How does a small protein grip a greasy patch that is ringed with charges? This site on a DUF3368 domain-containing protein from Thiothrix sets helical leucines among lysine, arginine and glutamate side chains, so a binder has to cover hydrocarbon without stranding polar groups away from water.

The target sequence: MVKQAIVNSSPIIFLSKAGLMNLLKLAGDEVFVPDAVVQEINQRGANDVSVRAIAAAEWLQVVDVPTPDPLIQAWDLGKGETAVLTHALHYAGMFAVIDDGLGRKCAETFEIPLYGTLGLVLKAKRLGMIAEARPVLHQLRKYGMYLKDATLEQALALIGE

The starting design, a 79-residue minibinder: MKFDKKKVIELKTAFAKAAYKDEKERENVLAVIDKLGKSEEDNSEEIYNLYYLLQNLMVDEDDEKAQELLEQIREALKQ

Predicted starting complex, target first:
């Protein structure tokens, strides 16, 4: 069936800086972004690489999620994560693409399938879309992604790097 | 939290039975599970990350044994 995903700010910011926005398509045949997330990214300025990456990604569909789900809102997450998880909760099988640990635990609690930026990079390497994951993961950490050495090495070990 | 020795053996046995198309990747996953089982430190975050990373790598596998492995890791995280 058609795979669907909805993405938070963090994966867009990191993948756009790495020039790897196309990896979001690994999460779904249709990829949505909440308007709240678009607004958050747009605050970075019109010349920001992430702002321009959203504008250039014609396959990325903006959705309005105006009313937080009370079950999701009880987790006291950020506005973008709340919109992502609210939408995914209401559409069976939709993947949430999020990096925050608490957001991931929320998704798991409600059985919302997940991708993270790290997982997308590893999957891209497995599929031959990138030659090596290690330099990409180091780039993401340089751009500010929280990624402990132990987590980075564990991830690379899973794919033989 | 950490995987106890019995749990490590159960997970490695379950994963070894999965229909996995890439033997090298299978060996890599088994090695990671073994390393986590040998740790004397609390490695609950690393076990949690293993679950998510394997889920991302295996989500397109139409294989009930792969899904069984993911569920066993998830259950181990609750103990």
């Amino acid at each position: 069936m058609v795979k669907q995903a909805i993405v938070n700010s963090s994966p867009i910011i990191f993948l756009s800086k790495a020039g790897l926005m196309n990896l979001l398509k690994l999460a779904g045949d249709e990829v949505f972004v909440p308007d709240a997330v678009v607004q958050e990214i747009n605050q970075r300025g019109a010349n920001d690489v992430s702002v321009r990456a959203i504008a250039a990604a014609e396959w990325l569909q903006v959705v309005d999620v105006p009313t937080p789900d009370p079950l999701i809102q009880a987790w006291d997450l950020g506005k973008g994560e709340t919109a992502v998880l609210t939408h995914a909760l209401h559409y069976a099988g939709m993947f949430a693409v999020i990096d925050d640990g608490l957001g991931r635990k929320c998704a798991e609690t409600f059985e919302i399938p997940l991708y993270g930026t790290l997982g997308l990079v590893l999957k891209a390497k497995r599929l031959g879309m990138i030659a090596e994951a290690r330099p990409v993961l180091h780039q993401l950490r340089k751009y500010g992604m929280y990624l402990k050495d132990a987590t980075l090495e564990q991830a690379l070990a899973l794919i033989g790097e | 939290m950490k995987f106890d020795k019995k749990k490590v053996i159960e997970l490695k046995t379950a994963f070894a039975k999965a229909a996995y198309k890439d033997e090298k990747e299978r060996e890599n996953v088994l090695a990671v599970i073994d390393k986590l089982g040998k740790s004397e430190e609390d490695n609950s975050e690393e076990i949690y990350n293993l679950y998510y990373l394997l889920q991302n790598l295996m989500v397109d596998e139409d294989d009930e044994k792969a899904q069984e492995l993911l569920e066993q890791i998830r259950e181990a995280l609750k103990q």

Nothing here is measured in a lab; every structure and outcome is a computed prediction.

At the start, the binder's third helix lies across the site, with help from helices 2 and 4. Each mutant is built on the running best, initially this design, and its substitutions carry forward only if it comes out ahead.

Would the L53I, Q55M, E61D mutant be preferred over the running best? Prediction: No, the running best binds far better. Binder Leu53, on helix 3, nestles among the target's Leu118, Leu122, Ala155 and Leu158, while the other two positions make no lasting contact. Isoleucine branches closer to the backbone and may fit that pocket poorly, but the mutant has no reliable pose to check.

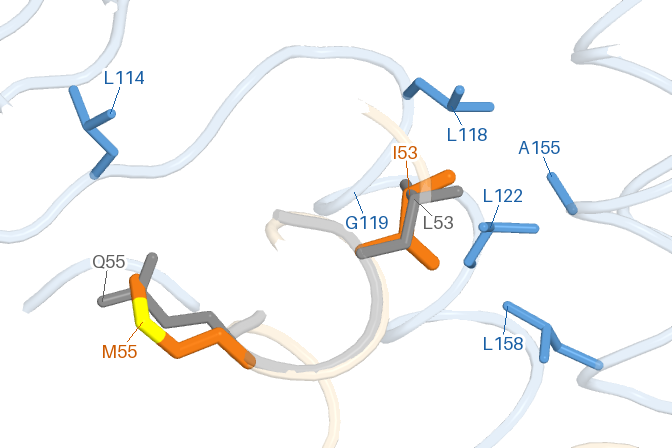
L53I and Q55M near target Leu114, Leu118, Leu122 and Leu158, with old side chains gray, new ones orange and target residues blue. These views use one predicted model apiece and draw its polar contacts as dashes; some don't hold up in repeat predictions, and the text doesn't count them.

Do K21M, L36F and L50N help or hurt? Prediction: They hurt badly. Binder Leu50 rests on target Leu158, whereas Lys21 and Leu36 only graze the target. The mutant cannot be placed with confidence; a polar asparagine plausibly makes a poor cover for that leucine.

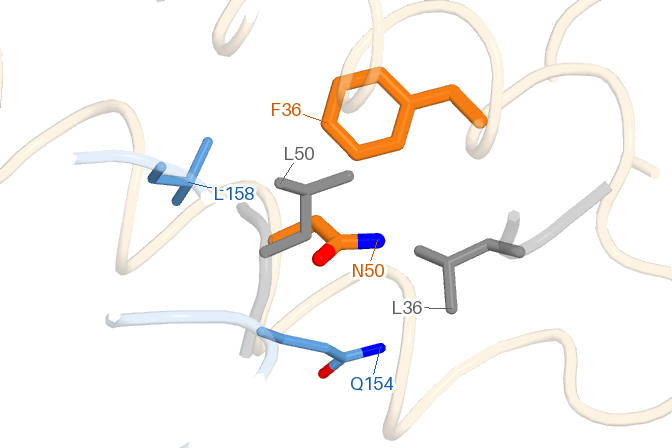
L50N and L36F beside target Gln154 and Leu158.

Do E46L, M58F and D63N improve binding? Prediction: Yes. On binder helix 3, Leu46 keeps the backbone hydrogen bond to target Gln154 and adds packing against that residue and Ala150. Phe58 lies against target Arg126, which methionine only brushed, while loop residue 63 stays out of contact. Aromatic rings pair well with arginine's flat tip, so either new contact could explain the gain. This mutant becomes the running best.

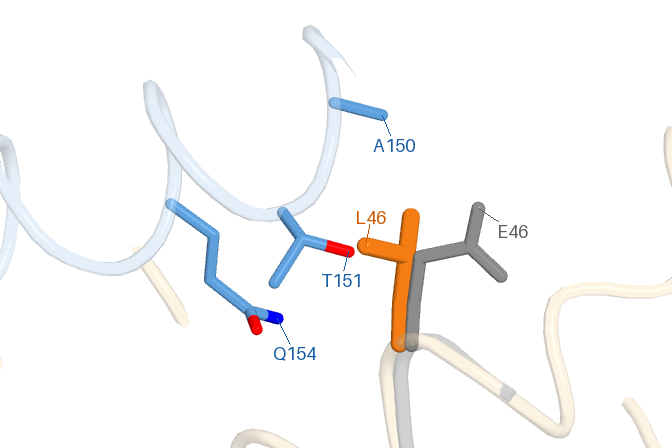
E46L beside target Ala150, Thr151 and Gln154.

Would the N28M, L46Y, L54K mutant engage the target better? Prediction: No, far worse. Binder Asn28 and Leu54 both lean on target Leu158, and Leu46 covers target Ala150. No dependable pose emerges, but a lysine charge beside Leu158 and a bulky ring at 46 are both suspects.

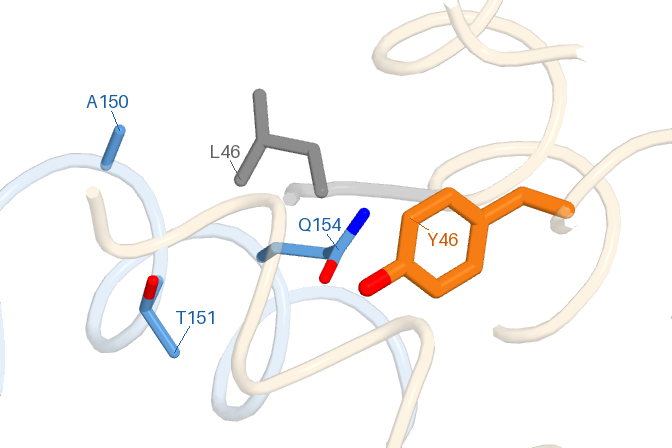
L46Y laid onto the earlier pose, near target Ala150, Thr151 and Gln154.

Do N28K, E45D and L53M help or hurt? Prediction: They hurt greatly. Binder Glu45 forms a salt bridge with target Lys148, which the shorter aspartate might not reach. The mutant also brings charge toward target Leu158 and reshapes the side chain in the leucine pocket. Its placement is too uncertain to separate these effects.

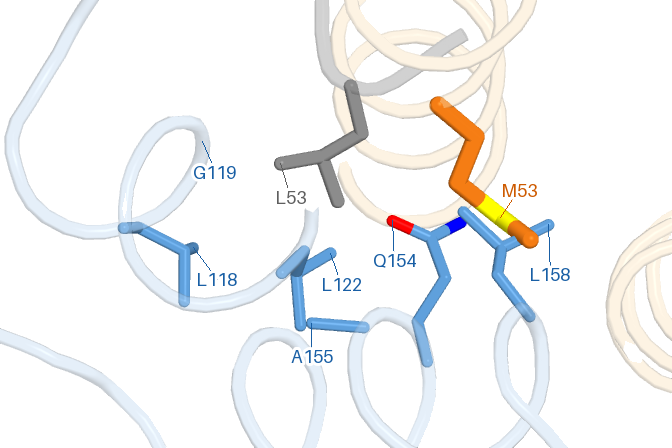
L53M laid onto the earlier pose, among target Leu118, Leu122, Ala155 and Leu158.

Do K21P, N56H and E61K improve binding? Prediction: No, they make it much worse. Binder Asn56 hydrogen-bonds to the backbone of target Leu114 and fits against Tyr115 and Gly119, a space that may be tight for histidine. E61K turns a salt-bridge partner of target Arg126 into a like charge, and K21P replaces a residue bonded to that arginine's backbone. No credible pose remains.

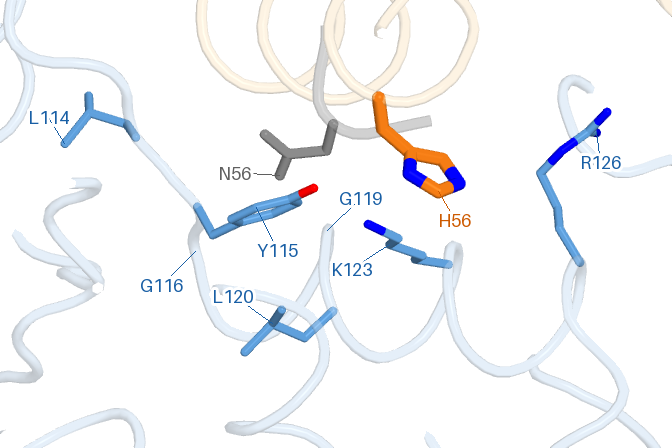
N56H near target Leu114, Tyr115, Gly119 and Lys123.

Would the N28K, L46E, E75K mutant be preferred? Prediction: No, the running best wins by a wide margin. Binder Glu75 has no stable target partner, so suspicion falls on the lysine near target Leu158 and the loss of Leu46's packing, though the mutant's position is unresolved.

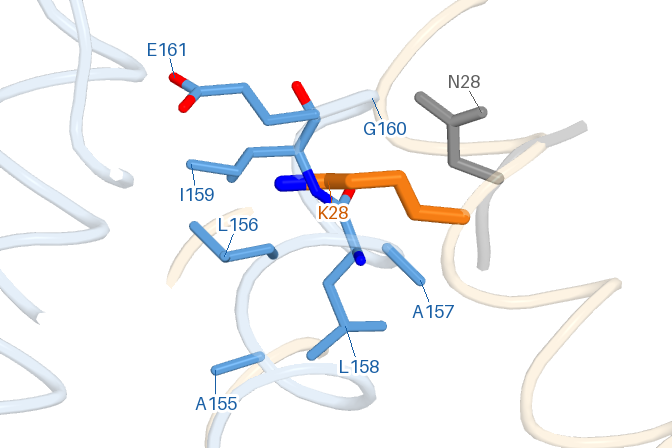
N28K laid onto the earlier pose, near target Ala157, Leu158 and Ile159.

Do E45Y, N49S and V59Q help or hurt? Prediction: They hurt severely. Three kinds of contact are at stake: binder Glu45's salt bridge to target Lys148, Asn49's hydrogen bond to target Thr151, and loop residue Val59's nonpolar contact with target Phe95. Without a trustworthy pose, none can be singled out.

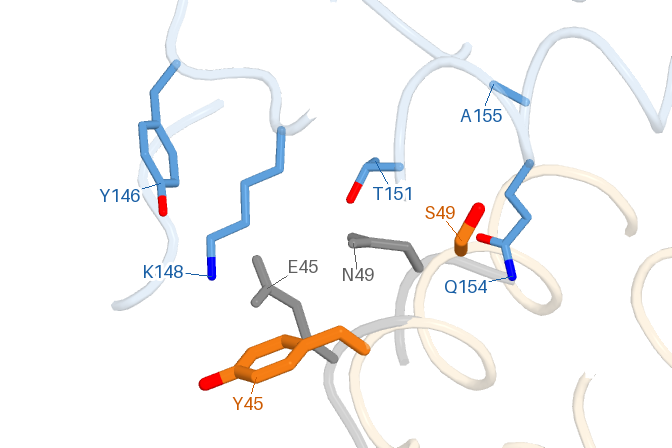
E45Y and N49S laid onto the earlier pose, near target Lys148, Thr151 and Gln154.

Do K21I, Y48K and L50N improve binding? Prediction: No, they weaken it sharply. Binder Lys48 gains a salt bridge to target Glu108, but Asn50 only skims target Leu158, Ile21 loses the hydrogen bond to target Arg126, and contacts loosen at binder Glu45 and Leu46. A new charge pair at the rim apparently cannot repay those losses.

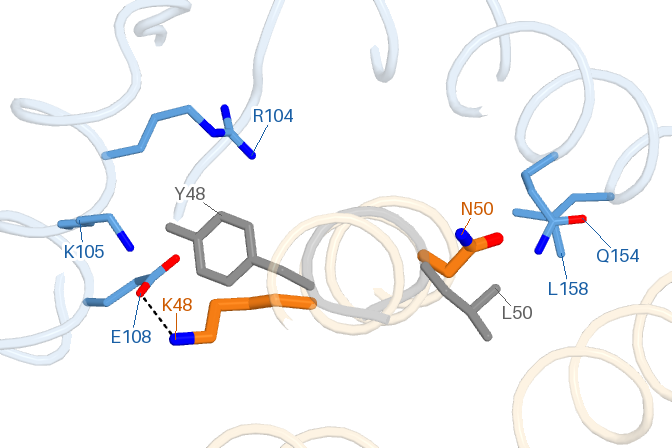
Y48K and L50N with target Arg104, Glu108, Gln154 and Leu158.

Would the L46H, N49T, R74H mutant beat the running best? Prediction: No, it falls far behind. Binder His46 hardly meets target Ala150 and Gln154, Thr49 loses the hydrogen bond to target Thr151, and His74, on helix 4, loses the one to target Glu108's backbone. Binder Asn56 gains a bond to target Gly116, seemingly too little compensation.

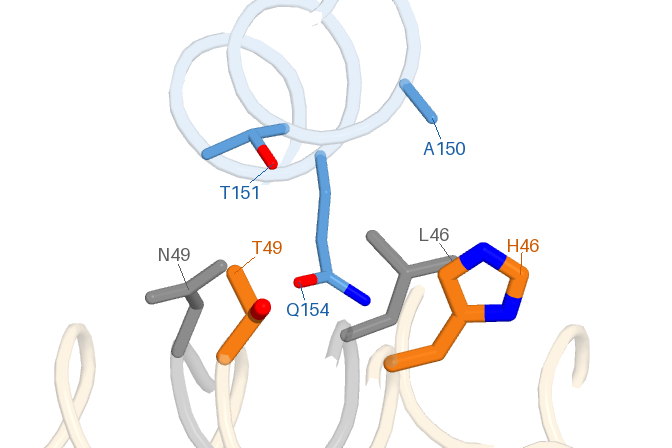
L46H and N49T beside target Ala150, Thr151 and Gln154.

Do L36V, L46F and L50R help or hurt? Prediction: They hurt a great deal. Binder Arg50 would put a charge where leucine covers target Leu158, and Phe46 may crowd target Ala150 and Gln154; position 36 is peripheral. These are inferences, since the mutant finds no convincing placement.

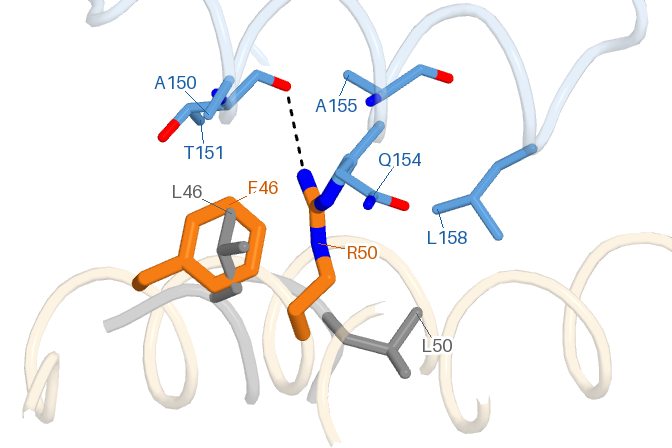
L46F and L50R near target Ala150, Gln154 and Leu158.

Do L46A, L50V and R74K improve binding? Prediction: No, they are roughly neutral. Binder Ala46 sheds packing but keeps the backbone bond to target Gln154, Val50 shifts from target Leu158 to Gln154, and Lys74 just brushes target Glu111. Smaller nonpolar side chains seem tolerable at 46 and 50, and Arg74's hydrogen bond looks dispensable. The running best stays.

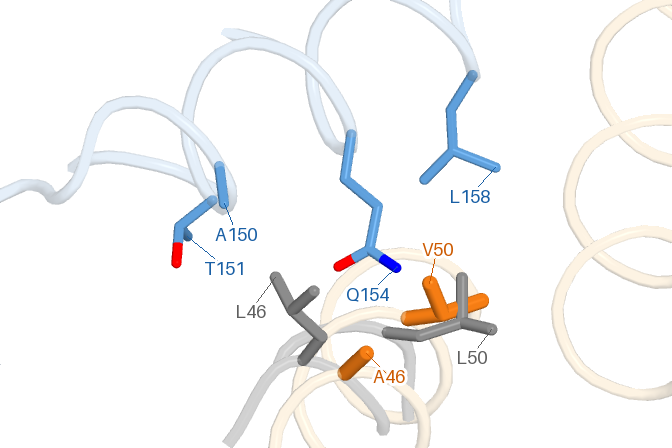
L46A and L50V near target Ala150, Gln154 and Leu158.

Would the Y48R, F58E, N63D mutant be favored? Prediction: No, the running best binds much better. Glu58 removes the binder's ring from target Arg126, and Arg48 would sit near the target's positive Arg104 and Lys105 as well as Glu108. Both could form salt bridges on paper, yet no clear pose results. N63D merely restores a noncontacting residue.

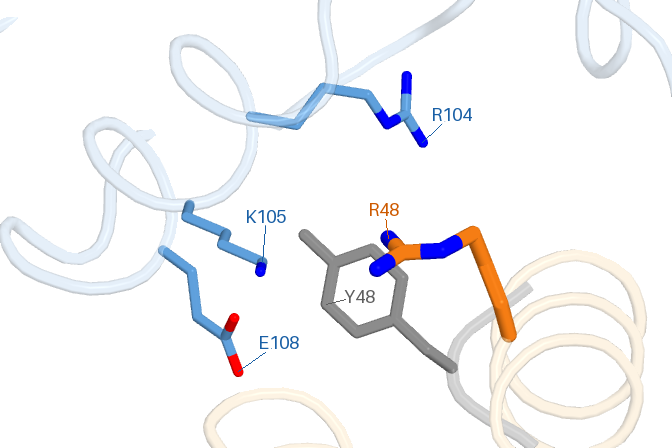
Y48R laid onto the earlier pose, near target Arg104, Lys105 and Glu108.

Do N49Q, Y52N and L57M help or hurt? Prediction: They hurt heavily. Binder Tyr52 spans target Arg104 and Leu114, and Leu57 sits against target Leu122, Arg126 and Leu158. Asparagine probably cannot cover the ring's footprint, while the other substitutions alter reach and shape along the same helix. The resulting pose is uncertain.

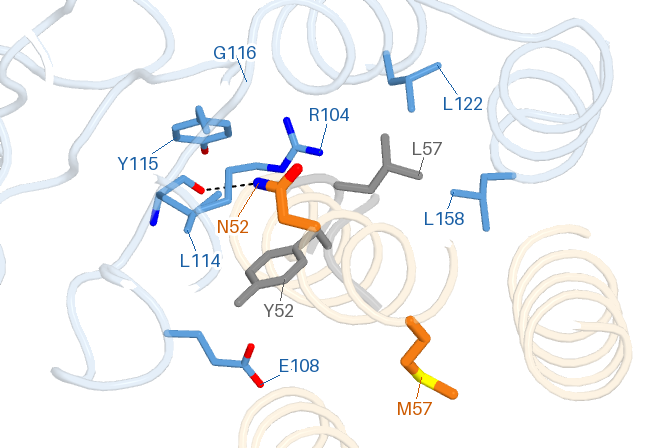
Y52N and L57M with target Arg104, Leu114, Leu122 and Leu158.

Do V32A, N49Q and L57R improve binding? Prediction: No, they make it far worse. Alanine trims binder Val32, which reaches from helix 2 to target Gln154, Ala157 and Leu158. Arg57 would carry positive charge among the target's leucines and next to its Arg126, a likely penalty, although no reliable pose confirms it.

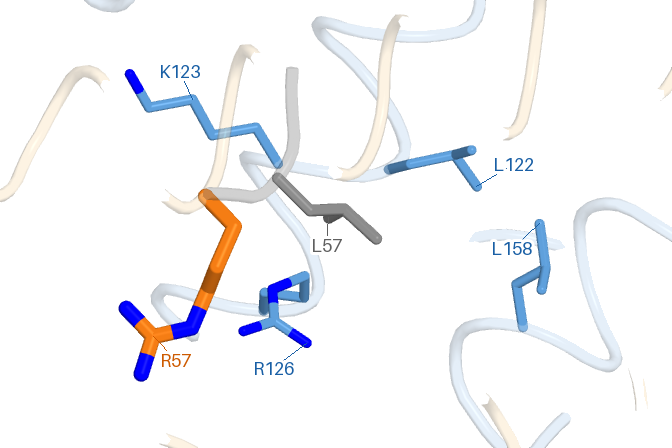
L57R beside target Leu122, Lys123, Arg126 and Leu158.

Would the Y48W, L50K, L54I mutant be preferred? Prediction: No, it trails by a long way. Binder Leu50 and Leu54 both cover target Leu158, while Tyr48 lightly touches the rim. The mutant has no settled placement, but the result fits the other mutants with polar or charged residues at 50.

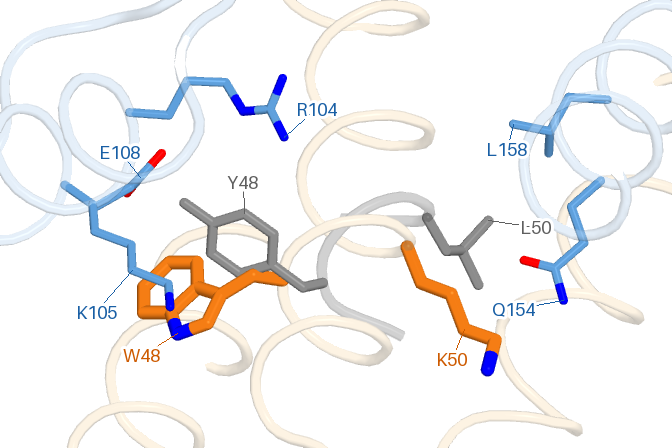
Y48W and L50K with target Arg104, Glu108, Gln154 and Leu158.

Do L46F, L57W and R74F help or hurt? Prediction: They hurt badly. Each puts an aromatic ring at a contacting binder position. Tryptophan may be too large for Leu57's slot between target Leu122, Arg126 and Leu158, though with no dependable pose the blame stays shared.

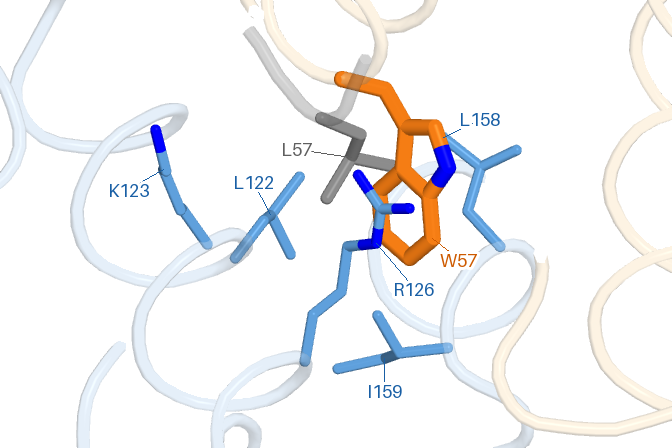
L57W among target Leu122, Arg126, Leu158 and Ile159.

Do V32T, L46E and L53N improve binding? Prediction: No, they make it worse. Binder Asn53 still meets target Leu122 and Leu158 but loses Leu118 and Ala155. Thr32 gives up target Ala157, and Glu46 gives up target Ala150. Reduced nonpolar coverage is a plausible cause, but the contacts do not explain why this loss is milder than those of the mutants carrying Ile53 or Met53.

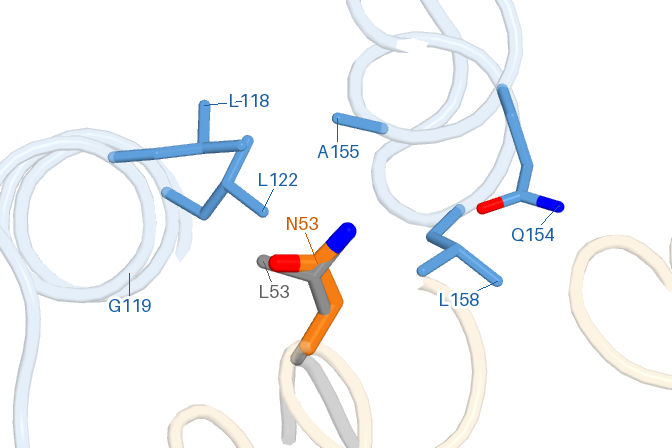
L53N among target Leu118, Leu122, Ala155 and Leu158.

Would the K12L, T13V, Q55M mutant be preferred over the running best? Prediction: Yes, it binds far better. Binder Gln55 had no lasting contact, but Met55 settles against target Phe95 and Leu114, nonpolar partners suited to its flexible, greasy chain. Around target Leu158, binder Tyr20 gains a hydrogen bond to the backbone and Val29 takes over packing from Asn28. Leu12 and Val13, on helix 1, make no steady target contact but could act through the binder's fold, so Met55 cannot take sole credit. Q55M also appeared in the much poorer first mutant, which suggests that its companions matter. All three substitutions are kept.

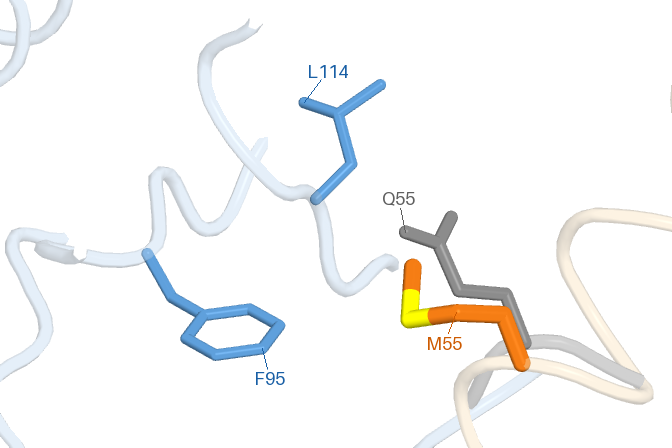
Q55M beside target Phe95 and Leu114.

This last mutant is the overall best, predicted to bind far better than the start. It carries K12L, T13V, E46L, Q55M, M58F and D63N.

The final sequence: MKFDKKKVIELLVAFAKAAYKDEKERENVLAVIDKLGKSEEDNSELIYNLYYLLMNLFVDEDNEKAQELLEQIREALKQ

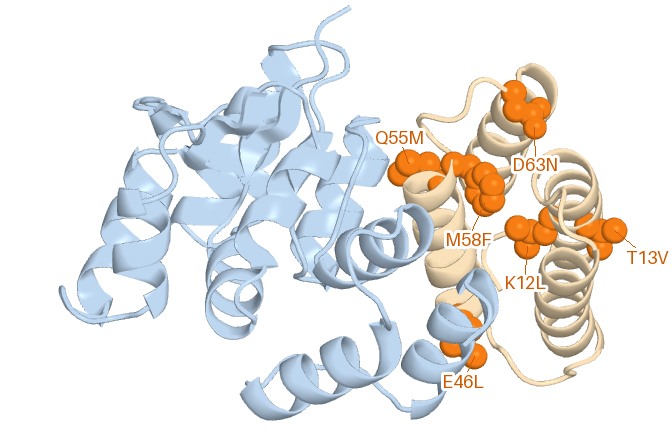
The final complex, with the target pale blue, the binder pale orange and side chains that differ from the start as orange spheres.

So what does this target want? The predictions favor a helix with a broad nonpolar face: binder Leu53 in the pocket of target Leu118, Leu122, Ala155 and Leu158, with Leu50, Leu54 and Leu57 closing around Leu158. The better designs extend that face with leucine at 46, phenylalanine at 58 against target Arg126, and methionine at 55 over target Phe95 and Leu114, the last alongside nonpolar residues at 12 and 13.

They also favor well-placed polar partners. In the final model, binder Asn56 hydrogen-bonds to the backbone of target Leu114, Asn49 to target Gln154 and Tyr52 to target Glu108. At the rim, binder Glu25 pairs with target Arg126, Asp60 with target Lys3 and Lys123, and Arg74 and Lys78 with target Glu111.

Because substitutions come in groups, the warnings are tentative. The predictions disfavor polar or charged residues at binder position 50, charge at 28, 54 or 57, rings at 46, and replacing Asn49, Leu53 or Leu57, even with close chemical relatives. They favor leaving that center intact and adding nonpolar contact along its edges.